# A minibinder for a MarR family regulator

The target is a MarR family winged helix-turn-helix transcriptional regulator from Brachybacterium, possibly a single domain of the full protein. Its binding site is mostly helical, a nonpolar patch bordered by arginines, a glutamate and a short loop. Nothing here has been assayed: structures and binding effects alike are a model's predictions.

Target sequence: MPPDEPAAPRVPRMDPVHARAWRALVTVGQQLPARLDAQLTDDAGIINIEYAILGALAAAPDSTLRMGALAEGSLSSTPRTSKAVTRLQKRGLVERTSCAGDGRAINVHLTREGLRTYLRATPPHIELARDTILGDLSDEELTTLAGLLERVTDRLDDH

Starting binder, 64 residues: MDKKLKKGLAYLIAMAINGMISKDHIDDAFEYVVEEYGSDPTDEDIEKFKKEFYKVIDEYLKYR

Predicted starting complex, target first:
């Protein structure tokens, strides 16, 4: 029997501790965005990437950022960010402008209605995070969780 | 004092302190909170709330 016959596709083996942590991480990664989208849709008619764009603009001087900076702040690709900006623009929540002297560089600016949408979304967004999602965790548990997740995030960015 | 309005202003203070909104938006954000959470306050009440709100914001920024 040739030793090079491939077995059926294999699932990588993890010990029980690693498997439990992995499944928890994947579950949160799938369920959390869905829950956030539901709240943002119900309270403000936007989804999470749109909320992130509005928040980045609201925090920025003159409420203006380049498209590339928005993609970095929303933890998303430039094409996905540009599509979200288009949806927000159609609703009058942001505007695209060209940079002075550079017709290829695109600035995105928060409109007054965009600010109001962000302000409407944020209190119930904070309440969902504080009172529902994280509400059963102590300050010590939250500190540990943040530190552990930051270490995981650093590994995801490690190239 | 209206409990909803106080809650709305508390959220706005927290947002400003945590850098979620720039200084450029503070006045517009305050007006939004009064409109959304206020129960038809008088101009006098709005000025009182505004003074208290900015007193807190200015105090925080002084030590940061």
């Amino acid at each position: 029997m040739p030793p090079d016959e491939p077995a059926a596709p294999r699932v990588p083996r993890m010990d029980p501790v690693h498997a439990r942590a992995w499944r928890a991480l994947v579950t949160v990664g799938q369920q959390l965005p869905a829950r956030l989208d539901a709240q943002l849709t119900d309270d403000a008619g936007i989804i999470n990437i749109e909320y992130a764009i509005l928040g980045a603009l609201a925090a920025a001087p003159d409420s203006t950022l380049r498209m590339g900076a928005l993609a970095e702040g929303s933890l998303s690709s430039t094409p996905r960010t540009s599509k979200a900006v288009t949806r927000l623009q159609k609703r009058g929540l942001v505007e695209r402008t060209s940079c002075a002297g550079d017709g290829r560089a695109i600035n995105v600016h928060l409109t007054r209605e965009g600010l109001r949408t962000y302000l409407r979304a944020t209190p119930p967004h904070i309440e969902l995070a504080r009172d529902t999602i994280l509400g059963d965790l102590s300050d010590e548990e939250l500190t540990t969780l943040a530190g552990l997740l930051e270490r995981v995030t650093d590994r995801l960015d490690d190239h | 004092m209206d409990k909803k309005l106080k809650k709305g202003l508390a959220y706005l203070i927290a947002m400003a302190i945590n850098g979620m909104i720039s200084k450029d938006h503070i006045d517009d954000a305050f007006e939004y909170v009064v409109e959304e959470y206020g129960s038809d306050p008088t101009d006098e009440d709005i000025e009182k709330f505004k003074k208290e709100f900015y007193k807190v914001i200015d105090e925080y920024l002084k030590y940061r």

In the starting design, binder Met15, Ile21, His25 and Ala29 cover the patch formed by target Ala58, Leu115, Tyr118, Leu119 and Thr122, flanked by binder Tyr11 and Tyr32. Salt bridges join binder Lys7 to target Glu127, binder Asp28 and Glu31 to target Arg112, and binder Glu35 to target Arg116. Each binder mutant is made from and compared with the current lead, initially this design.

## Ile21Thr + Tyr32Phe

This pair is a predicted loser for binding. Binder Ile21, in a loop, rests against target Tyr118, whereas the smaller, more polar threonine only grazes it. Binder Phe32 keeps the tyrosine's contacts with target Arg116, Leu119 and Arg120. The loop mutation is thus the likelier cause, although the binder's Met20 backbone gains a hydrogen bond to target Tyr118.

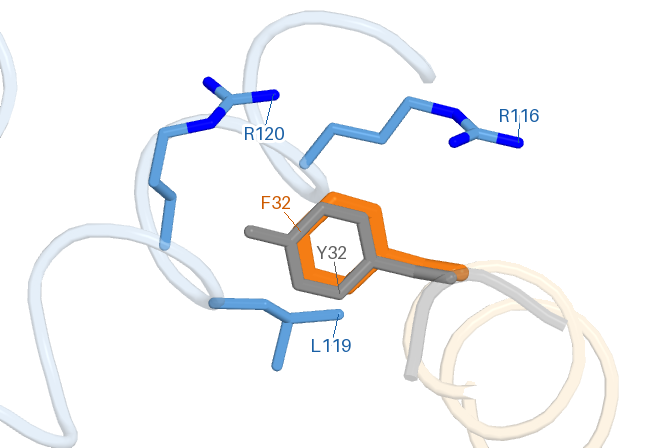
Tyr32Phe, with the old side chain gray, the new one orange, and target Arg116, Leu119 and Arg120 blue. Throughout, dashed lines are the polar contacts of just the one model drawn; the discussion ignores those that don't recur across predictions.

## Asp24Asn + Ala29Phe

Per the model, these helix 2 mutations probably lower affinity sharply, and no reliable pose emerges. In the current lead, binder Asp24 hydrogen-bonds to the backbone of target Asp62, and binder Ala29 meets target Leu119. A phenyl ring may not fit where a methyl group sits.

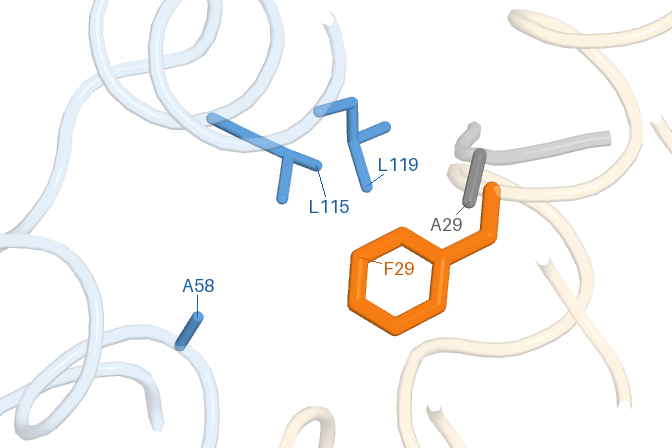
Ala29Phe beside target Ala58, Leu115 and Leu119.

## Ala29Asp + Glu35Arg

The model returns greatly impaired binding, with the binder's placement uncertain. The old contacts suggest two penalties: a carboxylate would face nonpolar target Leu119, and the salt bridge to target Arg116 would give way to a meeting of positive charges.

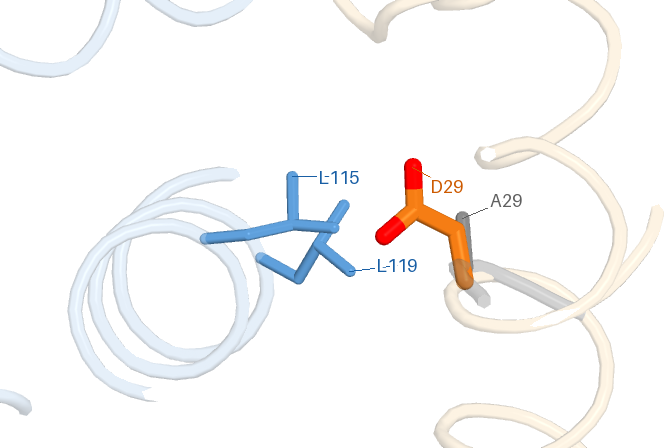
Ala29Asp, laid onto the current lead's pose, with target Leu115 and Leu119.

## Gly19Val + Glu35Leu

This mutant counts as a loss for predicted binding. Binder loop position 19 only brushes target Ala59 with either side chain. Binder Leu35 gives up the salt bridge to target Arg116 without a replacement, and binder Tyr11 loses its packing against target Ile126. Either loss could contribute.

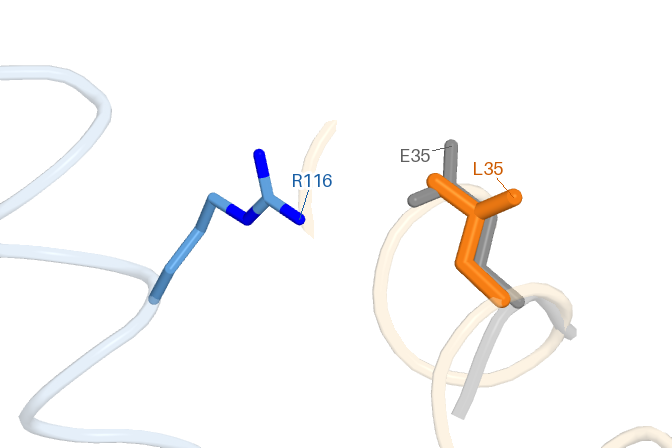
Glu35Leu with target Arg116.

## Ile21Ala + Glu35Leu

Affinity probably falls steeply, according to the model, which finds no dependable arrangement for the complex. Shortening binder Ile21 would withdraw nonpolar surface from target Tyr118 just as the bridge to target Arg116 disappears, plausibly loosening two separate parts of the interface.

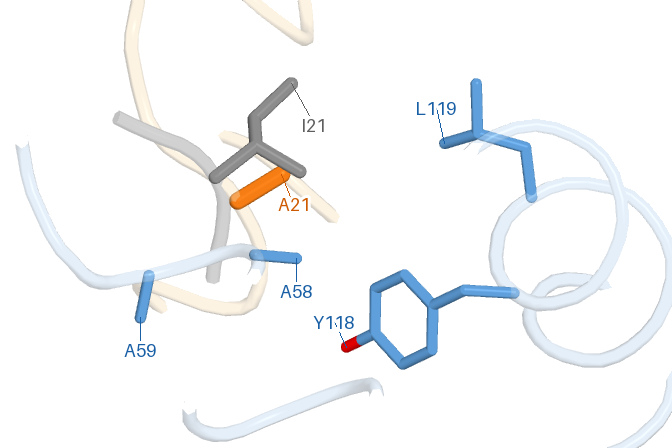
Ile21Ala among target Ala58, Ala59, Tyr118 and Leu119.

## Ala29Leu + Tyr32Lys

The computed result is severely impaired binding, without a trustworthy pose. Leucine keeps binder position 29 nonpolar but may crowd target Leu119. Lysine removes the ring lying along target Arg116 and Arg120 and would bring a like charge toward them.

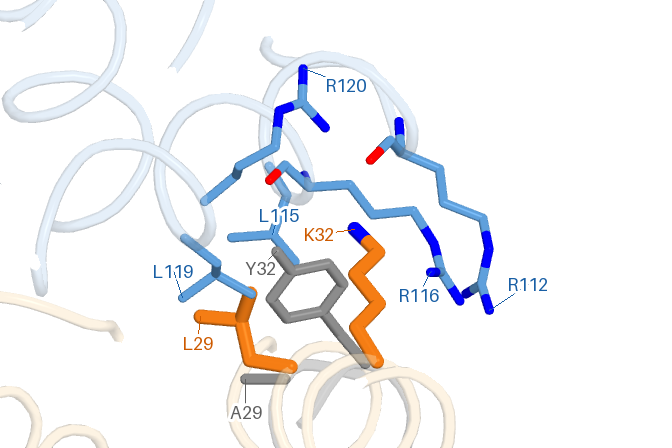
Ala29Leu + Tyr32Lys, laid onto the current lead's pose, with target Arg112, Leu115, Arg116, Leu119 and Arg120.

## Tyr11Val + Tyr37Ser

This pair is neutral for predicted binding. On helix 1, binder Tyr11 lies against target Pro123, Ile126 and Glu127, hydrogen-bonding to the last; valine keeps only the proline contact. Binder Ser37 drops a faint contact with that same proline. The thinner interface does not explain why binding is expected to hold.

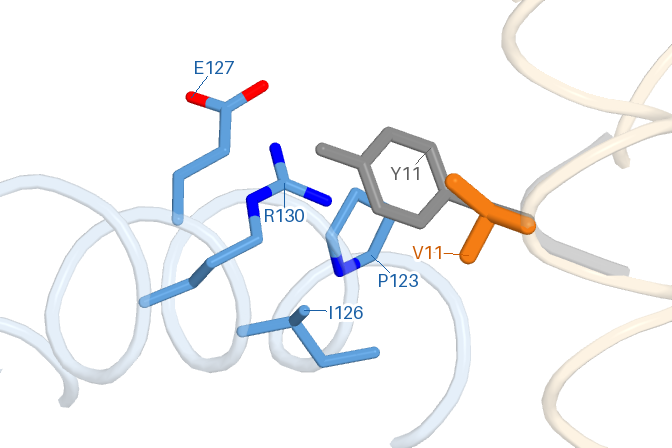
Tyr11Val facing target Pro123, Ile126, Glu127 and Arg130.

## Lys7Gly + Tyr11Phe

Per the model, affinity probably stays about the same. Both the salt bridge and the hydrogen bond to target Glu127 vanish, while binder Phe11 settles against target Thr122, Pro123 and Ile126. Such polar links may be worth little because water competes for them.

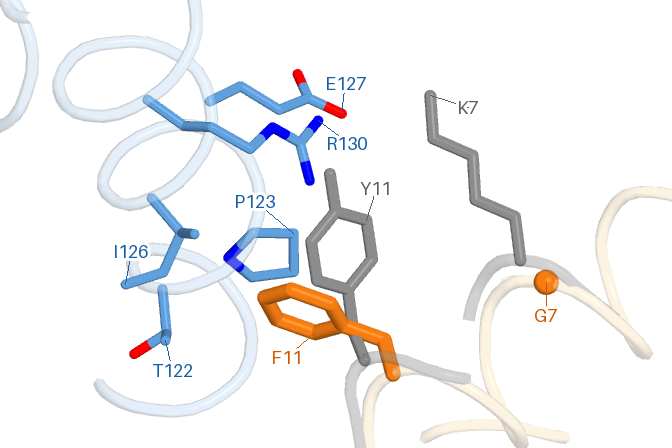
Lys7Gly + Tyr11Phe with target Thr122, Pro123, Ile126 and Glu127.

## Gly8Gln + Asn18Asp

The model reports essentially unaltered binding. These helix 1 positions make no lasting target contact beforehand, and afterward binder Gln8 merely skims target Pro123. Some contacts lapse elsewhere, including the bridge from binder Glu31 to target Arg112, at no evident net cost.

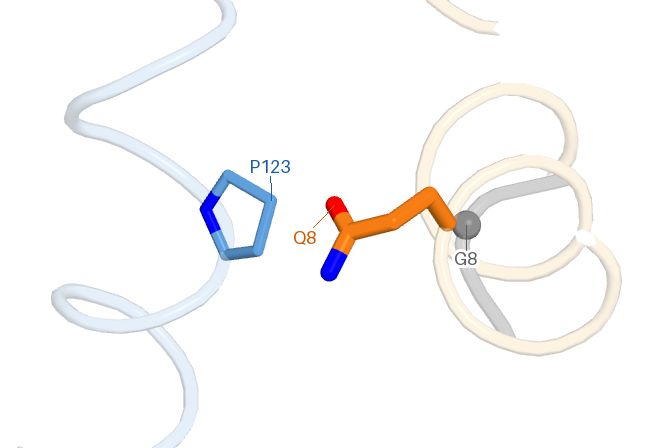
Gly8Gln near target Pro123.

## Met15Ala + Ala29Glu

This mutant is a heavy loser for predicted binding and cannot be placed with confidence. Binder Met15 reaches from helix 1 across target Tyr118, Leu119 and Thr122, a span alanine is unlikely to cover. Binder Glu29 would add bulk and charge beside the same leucine. Either mutation could be responsible.

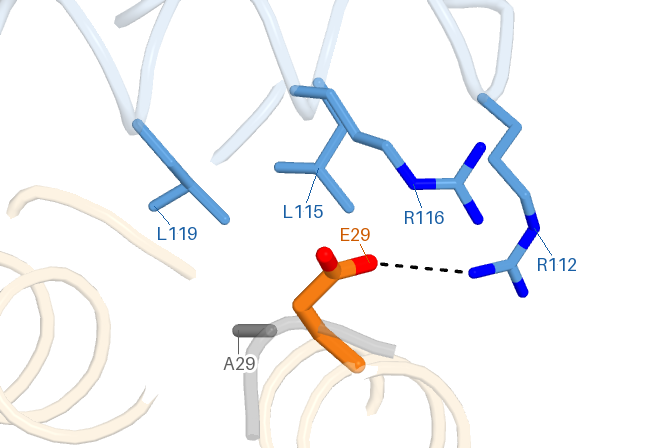
Ala29Glu with target Arg112, Leu115, Arg116 and Leu119.

## Tyr11Arg + His25Trp

Modelled affinity is probably little changed. Binder Trp25 preserves the histidine's hydrogen bond to target Ser63 and extends its packing to target Leu110, Thr111 and Arg112. Binder Arg11 takes over from Lys7 in pairing with target Glu127. Binder Ile21 and Ala29 lose their packing, however, which may offset the gains.

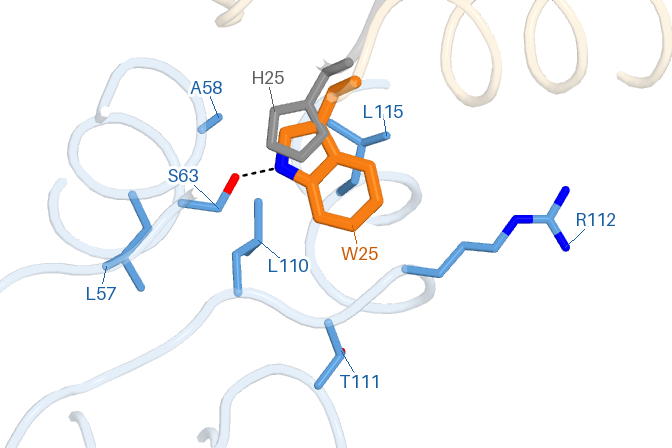
His25Trp among target Ala58, Ser63, Leu110, Thr111, Arg112 and Leu115.

## Met20Tyr + Asp28Trp

The prediction is impaired binding. Binder loop residue Met20 touches the target only lightly, while tyrosine reaches target Ile126, which binder Tyr11 relinquishes. Binder Trp28 trades the salt bridge to target Arg112 for packing, and the polar links to target Glu127 also go. The new rings appear to disturb more than they contribute.

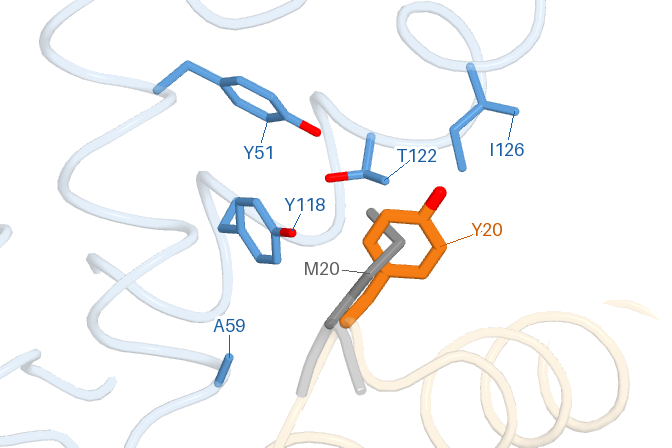
Met20Tyr with target Tyr51, Ala59, Tyr118, Thr122 and Ile126.

## Asp24Glu + His25Leu

This pair is a predicted winner for binding and becomes the current lead. Binder Leu25 gives up the hydrogen bond to target Ser63 but stays against target Ala58 and Leu115, nonpolar partners that plausibly suit leucine better. Binder Glu24 loses the aspartate's hydrogen bond to the backbone of target Asp62, along with its closeness to that like charge, and just grazes target Pro61. The binder's Met20 backbone gains a hydrogen bond to target Tyr118. Neither mutation can be credited alone.

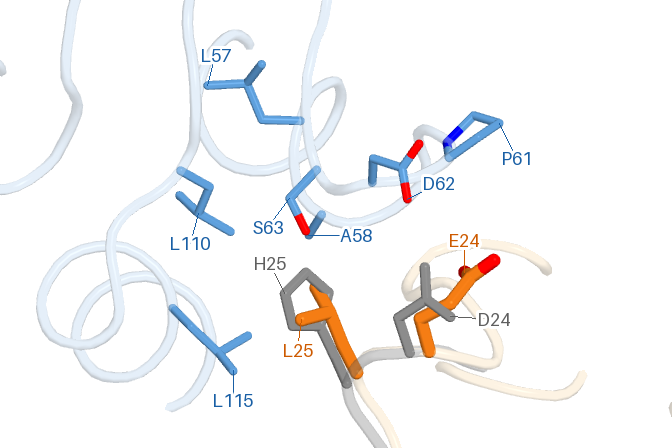
Asp24Glu + His25Leu with target Ala58, Pro61, Asp62, Ser63 and Leu115.

## Asp28Glu + Glu35Leu

According to the model, these mutations probably leave affinity where it is. In the current lead, binder Asp28 only brushes target Leu115; the longer glutamate packs there and forms a salt bridge with target Arg112. Binder Leu35 forfeits the bridge to target Arg116, so one ion pair may compensate for the other.

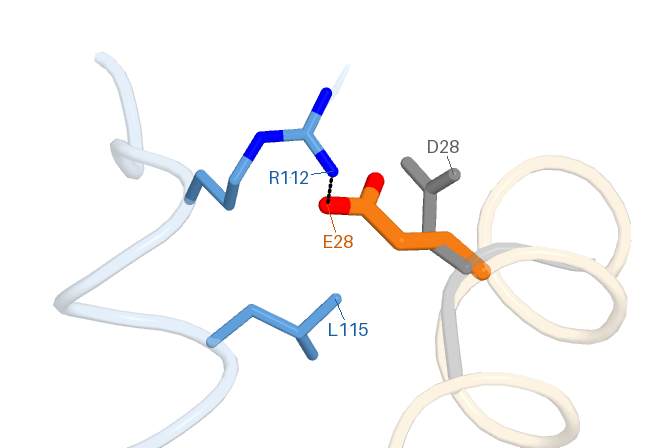
Asp28Glu beside target Arg112 and Leu115.

## Lys7Asn + Tyr11Glu

The model's verdict is weaker binding. Binder Asn7 loses the salt bridge to target Glu127, and binder Glu11 sets a negative charge beside that residue, keeping only its packing against target Pro123. The binder's Met20 backbone bond also disappears. Since an earlier mutant tolerates losing the Glu127 links, repulsion is a reasonable suspect.

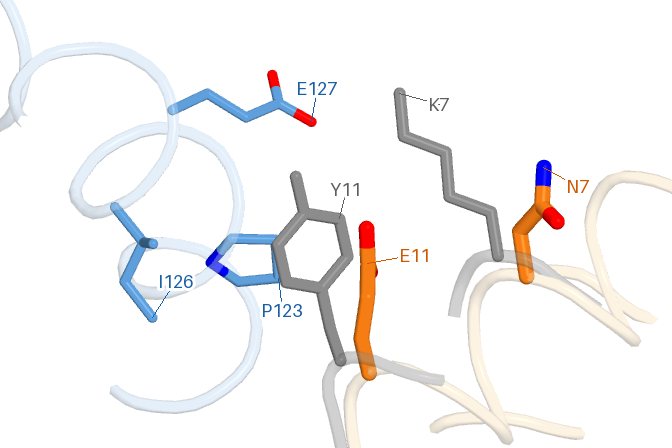
Lys7Asn + Tyr11Glu facing target Pro123, Ile126 and Glu127.

## Pro41Ala + Phe53Val

This mutant is a win for predicted binding and is carried forward as the current lead. Binder position 41 lies in a loop and position 53 in helix 3, and neither holds a target contact before or after. The contacts do not explain the gain; an adjustment of the binder's own fold is one possibility.

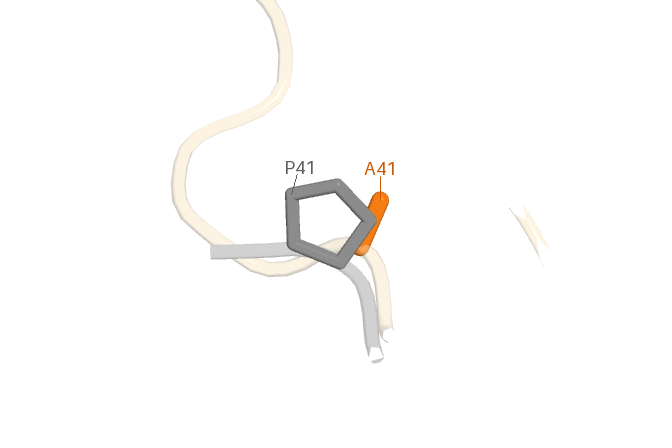
Pro41Ala, with no target residue near enough to draw.

## Lys7Met + Leu25Phe

Per the model, affinity probably drops a long way. Binder Met7 cannot keep the salt bridge to target Glu127. Binder Phe25 adds target Ser63 and Leu110 to the leucine's contacts, yet the hydrogen bond from the binder's Met20 backbone to target Tyr118 is lost. The ring may alter how the nearby loop sits.

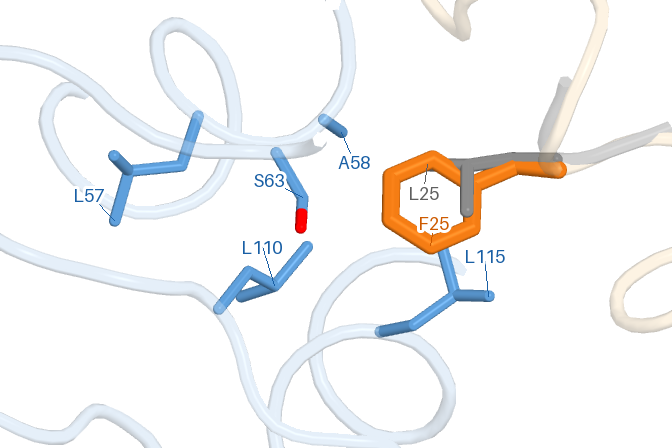
Leu25Phe among target Leu57, Ala58, Ser63, Leu110 and Leu115.

## Ile21Phe + Asp28Arg

The computed outcome is impaired binding. Binder position 21 exchanges target Tyr118 for Ala58 and Leu119. Binder Arg28 rests on target Leu115, which the aspartate scarcely reaches, but brings positive charge close to target Arg112. Either change may outweigh a new bridge from binder Glu36 to target Arg116.

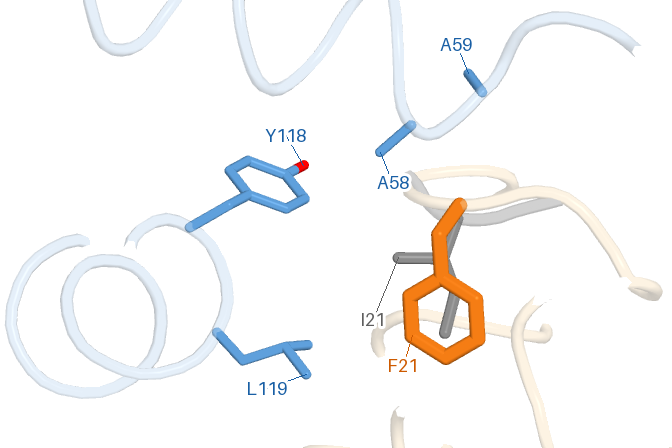
Ile21Phe with target Ala58, Ala59, Tyr118 and Leu119.

## Leu25Phe + Glu35Met

This pair is a predicted loser for binding by a wide margin. Binder Met35 gives up the bridge to target Arg116, binder Phe25 again spreads to target Ser63 and Leu110, and the binder's Met20 backbone bond again goes. The repetition casts suspicion on phenylalanine, though it is never tested alone, and the earlier tolerance of tryptophan argues against size as the whole explanation.

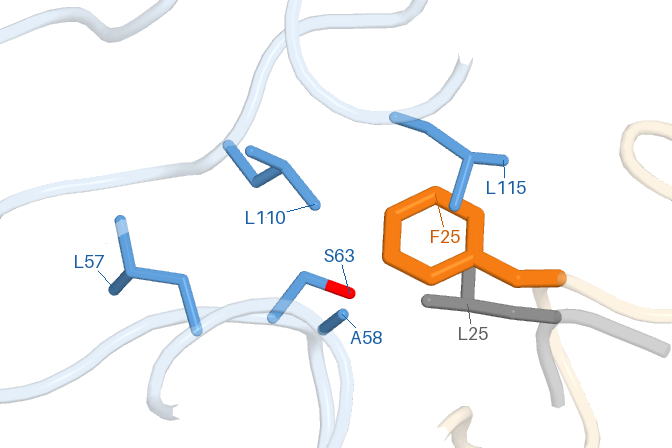
Leu25Phe beside target Ala58, Ser63, Leu110 and Leu115.

## What the target asks of a binder

The best design carries Asp24Glu + His25Leu + Pro41Ala + Phe53Val. It is predicted to bind far better than the starting design, and its interface is modelled with confidence.

Final sequence: MDKKLKKGLAYLIAMAINGMISKELIDDAFEYVVEEYGSDATDEDIEKFKKEVYKVIDEYLKYR

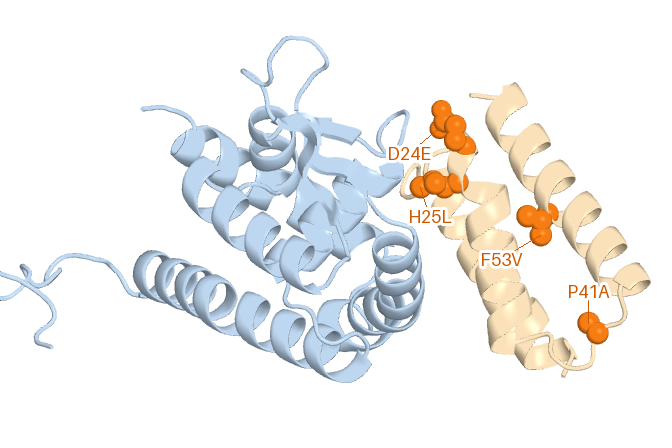
The final complex, with the target pale blue, the binder pale orange and the side chains that differ from the start as orange spheres.

The predictions favor a closely fitted nonpolar center, although paired mutations make each position's preference an inference. Binder Met15 and Ile21 cover target Tyr118, binder Leu25 meets target Ala58 and Leu115, and the small binder Ala29 sits against target Leu119. An aromatic ring at binder position 32 lies along target Arg116 and Arg120. The binder's loop contributes backbone hydrogen bonds, from Ser22 to target Ala58 and from Met20 to target Tyr118, though the latter does not by itself ensure a predicted gain.

At the rim, the predictions favor an acidic side chain within reach of the target's arginines, as binder Glu35 is of target Arg116. Binder positions 7 and 11 accept several kinds of side chain. Charge matching need not be perfect, since binder Glu24 lies near target Asp62 in the final model.

The changes to avoid, on this computed evidence, are bulk or charge at binder position 29, shorter side chains at 15 or 21, phenylalanine at 25, an acid facing target Glu127, and bases facing target Arg112 or Arg116. Larger side chains that simply touch more of this target bring no predicted advantage in these mutants.